Mutations in a minibinder against a cupin domain-containing protein

The starting design was a helical minibinder of 84 residues, modelled with its first three helices against the strands of a cupin domain-containing protein from Actinomycetota.

Target sequence: MSAYTSFFSAGARADLPAPYAEVWVVLSGAVRVGAENDAVTVRAGDFVHVPEQAPGVVEALEDTTMVCVSVPAH

Starting design: SEEEAARRFRDILRRLEEARSRAEVLEALEDLVELLEEEFPEQARKAIEALRINIERLKKATGDPEVARVYRRVKEYVAGSRAQ

Below, residues belong to the binder unless marked as the target's. In helix 1, F9 lay against target M1, V23, V69, S70 and V71. Leucines from helix 2 extended this nonpolar face, while in helix 3, N54 hydrogen-bonded to the backbone of target G45 and R57 formed a salt bridge with target D46. All structures and binding effects here were computed and would need experimental confirmation.

1. Mutant: L36K with R73L; predicted classification: strongly affinity-reducing. L36 in helix 2 had rested on target V69, whereas R73 in helix 4 only grazed target V40. The mutant could not be placed reliably, plausibly because lysine brought a charge into a nonpolar contact.

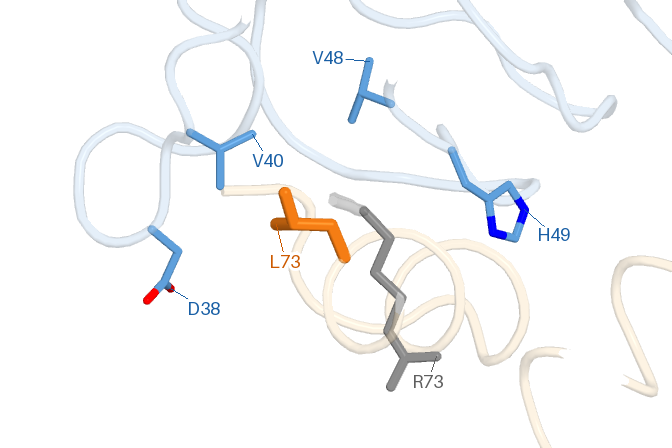
R73L, overlaid on the earlier pose near target V40 and H49, with the old side chain gray, the new one orange and target residues blue. Throughout, dashed lines are the polar contacts of just the one model drawn; the description keeps to bonds found in a majority of the models.

2. With A47L and Y71F, the binder was predicted to bind far more loosely. A47 in helix 3 had fitted against target V25 and V67, and Y71 in helix 4 had no steady target contact. No dependable pose emerged, perhaps because leucine was too bulky for the site.

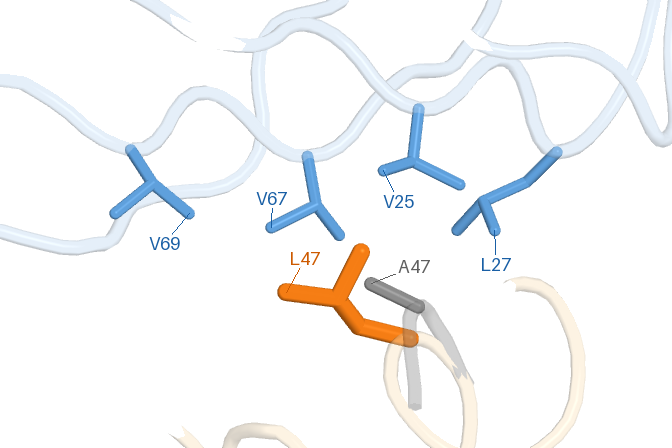
A47L, overlaid on the earlier pose near target V25 and V67.

3. The K46E, R73E mutant was predicted to bind much worse. K46 in helix 3 had leaned on target L27, but the mutant's placement was uncertain. Glutamate may have suited that leucine poorly, or E73 may have been repelled by nearby target D46.

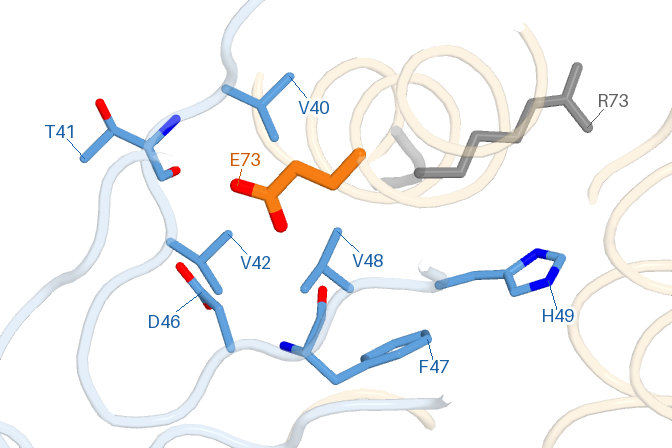
R73E, overlaid on the earlier pose near target V40 and D46.

4. Mutant: A6E with K46L; predicted classification: affinity-enhancing. In helix 1, E6 kept alanine's contact with target V71 and added hydrogen bonds to the backbone of target M1 and A73. L46 offered target L27 a fully nonpolar partner. The pose shifted, bringing R73 against target D46. Either mutation could have helped, and both were carried forward.

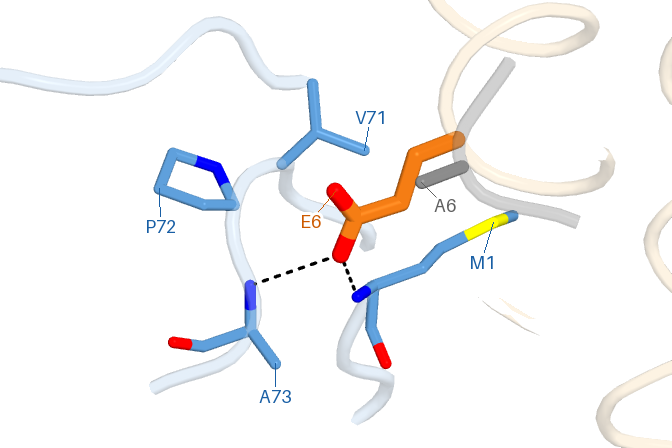
A6E beside target M1, V71 and A73.

5. Once F9I and N54E were introduced, modelled binding was far looser than for the best design so far. No reliable pose remained. The mutations removed both the ring lying on target V23, V69 and V71 and the amide bonded to target G45, and either loss could have been responsible.

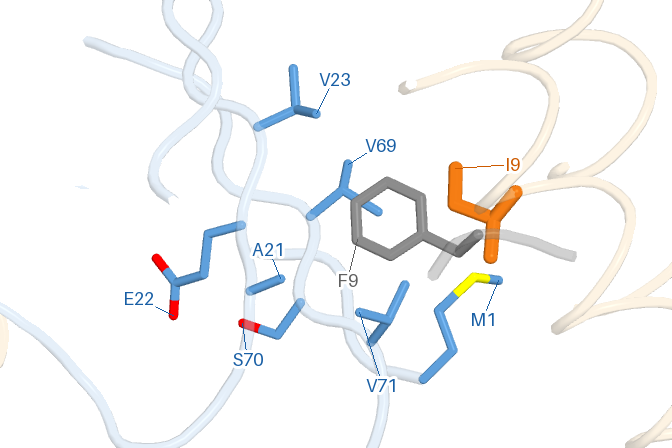
F9I beside target V23, V69 and V71.

6. The E30L, A47S mutant was predicted to bind better. L30 in helix 2, like the glutamate before it, made no steady target contact. S47, still small, kept target V25 but left target V67. In a shifted pose, Q43 reached target A3 and Y4 and hydrogen-bonded to target T5, while R10 lost a salt bridge to target E52. The repositioning may explain the gain, and both mutations were kept.

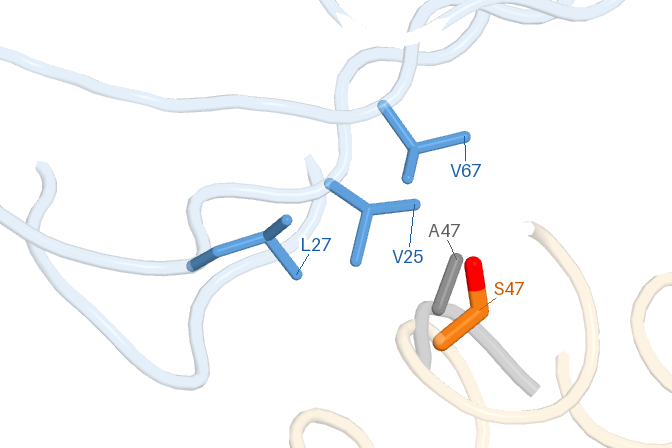
A47S beside target V25, L27 and V67.

7. Mutant: F9G with N54H; predicted classification: strongly affinity-reducing. The pose shifted, and G9 only brushed target M1 and V71, presumably leaving the valine patch poorly covered. H54 met target L27 instead of bonding to the backbone of target G45.

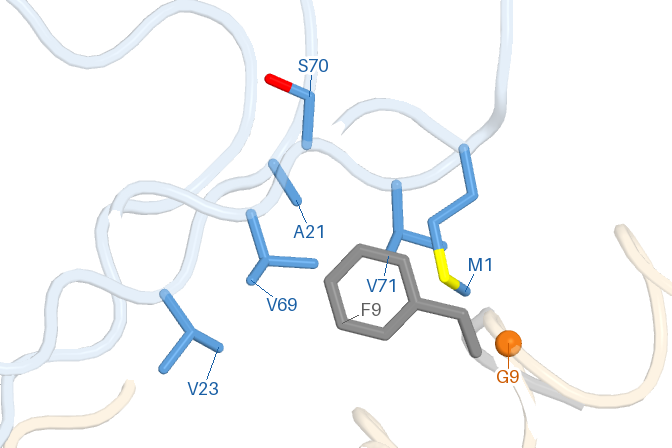
F9G beside target M1, V23 and V71.

8. With F9L and N54R, the binder was expected to bind far more loosely. L9 retained target M1, V69 and V71 but missed target V23 and S70. R54 traded the backbone hydrogen bond for a salt bridge with target D46. The new charge pair apparently did not make up for the losses.

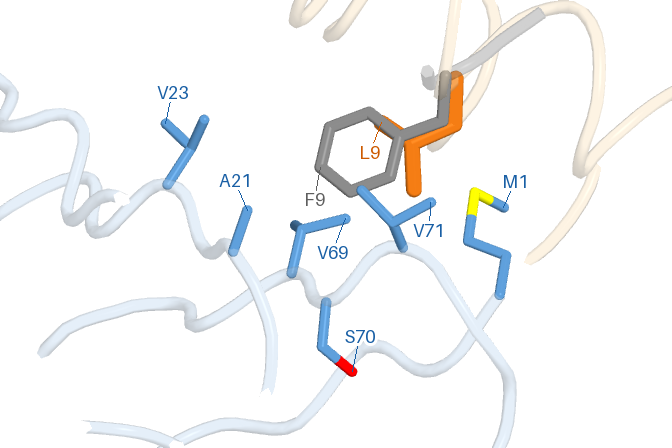
F9L beside target V23, V69 and S70.

9. The L13T, Q43D mutant was computed to bind much worse. L13 in helix 1 had touched target H49, and Q43 in helix 3 had engaged target A3, Y4, T5 and V67. No convincing complex formed, possibly because short, charged aspartate suited that largely nonpolar surface poorly.

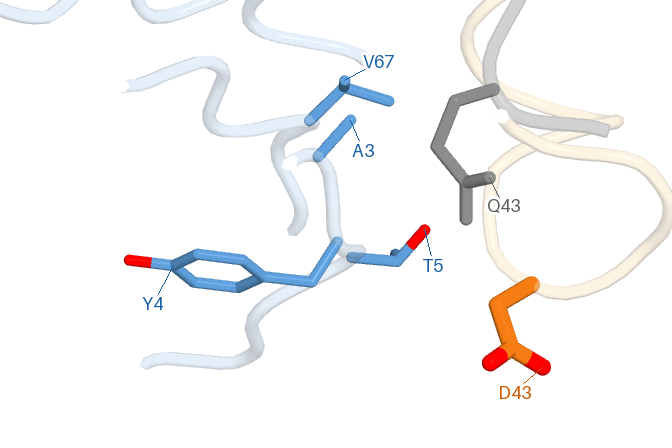
Q43D, overlaid on the earlier pose near target A3, Y4 and T5.

10. Mutant: E6R with F9Y; predicted classification: affinity-reducing. R6 touched target V71, as E6 had. Y9 kept phenylalanine's contacts and added hydrogen bonds to the backbone of target V23 and V69. However, Q43 lost its bond to target T5, and A50 and L51 left target F47, which may have outweighed the local gain.

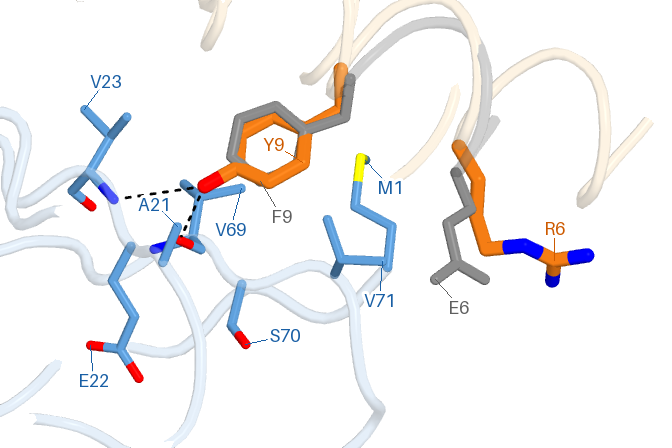
F9Y and E6R beside target V23, V69 and V71.

11. Once F9Q and L51I were introduced, predicted binding became far looser. The mutant found no trustworthy pose. Polar glutamine was probably a poor match for the target valines under F9, although changing L51 in helix 3 could also have disturbed its contact with target F47.

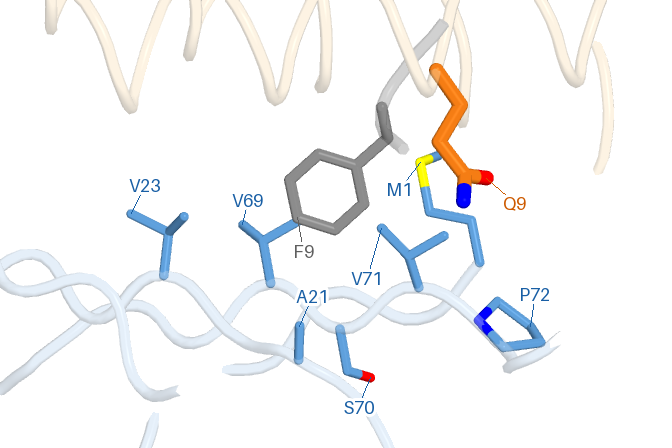
F9Q beside target V23, V69 and V71.

12. The F40W, A50Y mutant was predicted to bind much worse. W40 preserved its loop's contacts with target M1, S2 and A3. In helix 3, Y50 exchanged alanine's contact with target F47 for target V25, G45 and D46, including a backbone hydrogen bond. L32 lost target V23 and L51 lost target F47, suggesting that added bulk disrupted neighboring packing.

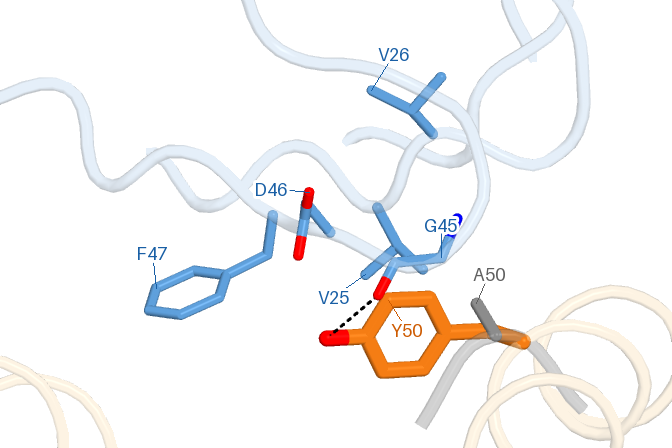
A50Y beside target V25, G45, D46 and F47.

13. Mutant: L16F with Q43L; predicted classification: affinity-reducing. In helix 1, L16 had skimmed target V23, whereas F16 reached target F47. L43 kept target A3 and Y4 but lost target V67 and the bond to target T5. L29 moved off target F47, perhaps displaced by the new ring.

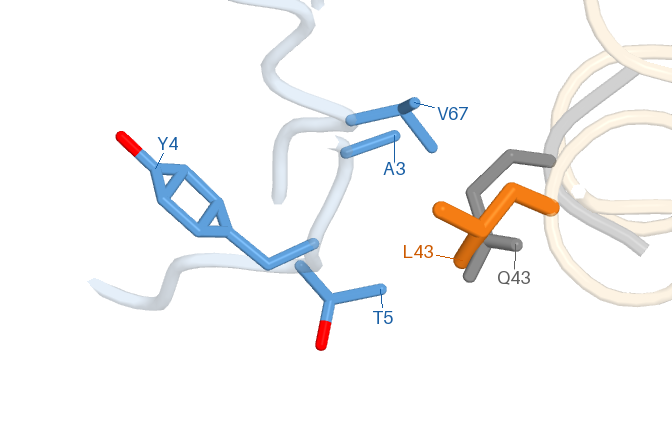
Q43L beside target A3, Y4, T5 and V67.

14. With L29V and F40D, the binder was predicted to bind far more loosely. L29 in helix 2 had met target F47, and F40 had covered target M1, S2 and A3. The binding mode became uncertain, plausibly because one nonpolar side chain was shortened and the other replaced by a charge.

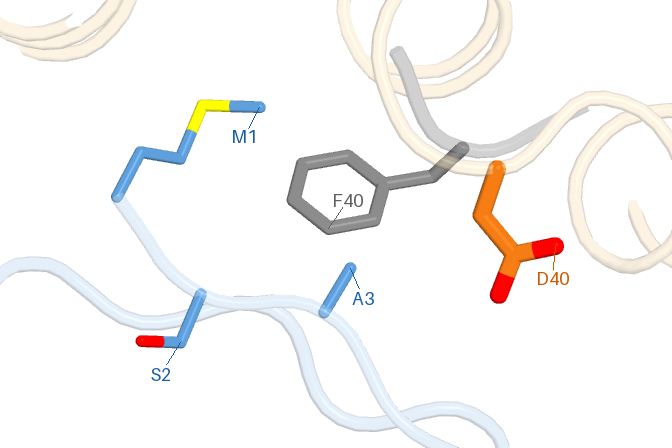
F40D, overlaid on the earlier pose near target M1, S2 and A3.

15. The L13A, Q43L mutant was predicted to bind better. A13 still touched target H49, and L43 kept target A3 and Y4. F9 moved from target M1 and S70 to target A21 and E22, and R10 regained its salt bridge with target E52. Since Q43L had fared worse alongside L16F, its partner evidently mattered, and alanine may have let helix 1 settle differently. Both mutations entered the best design so far.

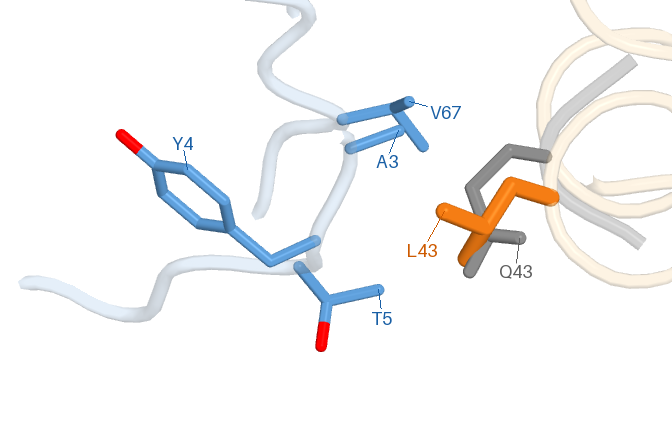
Q43L with target A3, Y4, T5 and V67.

16. Mutant: I55A with R69A; predicted classification: strongly affinity-reducing. Neither position, in helices 3 and 4 respectively, steadily touched the target before or after, so the contacts did not explain the result. The binder's own fold may have lost support.

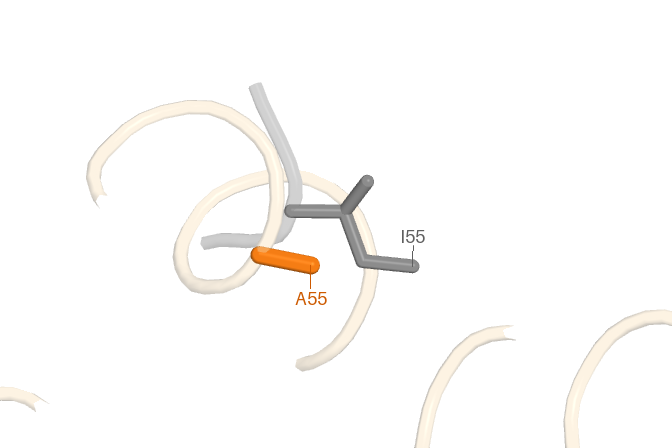
I55A, with no target residue close enough to be drawn.

17. Once A13L and I53T were introduced, computed binding became far looser. L13 still met target H49, but F9 returned to its earlier contacts and the R10 salt bridge broke, consistent with a preference for alanine at position 13. In helix 3, T53 also lost isoleucine's packing against target A44 and G45, so the two effects could not be separated.

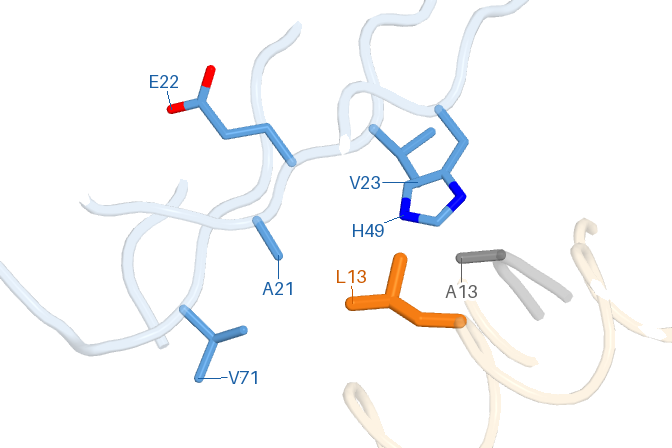
A13L beside target A21, E22 and H49.

18. The F40M, L46N mutant was predicted to bind much worse. M40 retained target M1, S2 and A3. L46 had lightly touched target T5, L27 and V67, while N46 grazed only target T5. These modest changes hardly explained so large a drop, although the lost ring or added polarity may have mattered.

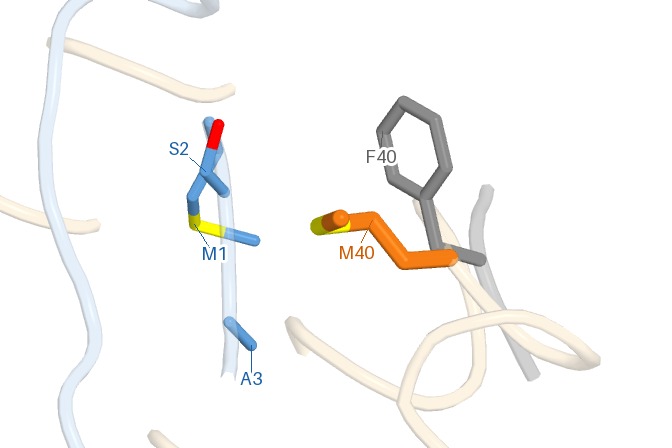
F40M near target M1, S2 and A3, with the old binder overlaid on the new pose.

The best design overall was mutant 15, which carried A6E, L13A, E30L, Q43L, K46L and A47S. It had a confidently modelled interface and was predicted to bind far better than the starting design.

Final design: SEEEAERRFRDIARRLEEARSRAEVLEALLDLVELLEEEFPELARLSIEALRINIERLKKATGDPEVARVYRRVKEYVAGSRAQ

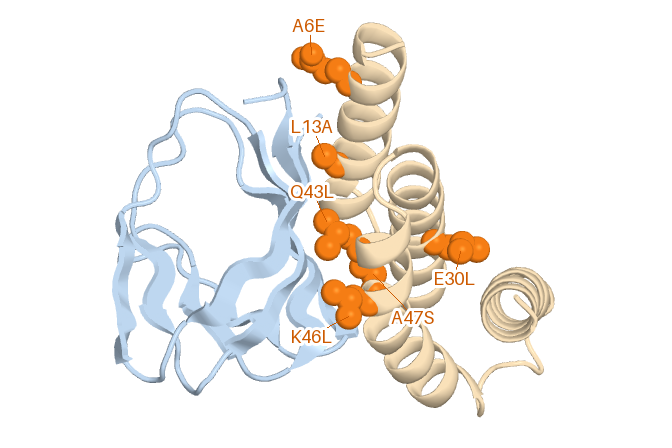
The final complex, with the target pale blue, the binder pale orange and side chains that differ from the start as orange spheres.

The predictions favored a closely fitted nonpolar face over the target's strands, although paired mutations left each positional preference an inference. Phenylalanine at position 9 covered target V23, V69 and V71, and another at 40 covered the target's N-terminus. Leucines at 16, 29, 32, 35, 36 and 43 and isoleucine at 53 completed the face. Small side chains were favored at 13, 47 and 50, glutamate at 6 and leucine at 46. Polar contacts linked R10 to target E52, E17 to target H49, N54 to the backbone of target G45, and R57 to target D46. The predictions disfavored mutants that replaced F9, F40 or N54, put charge at 36, 40 or 43, added bulk at 47 or 50, or trimmed I55 and R69 together. Extra hydrogen bonds or salt bridges did not by themselves ensure better predicted binding.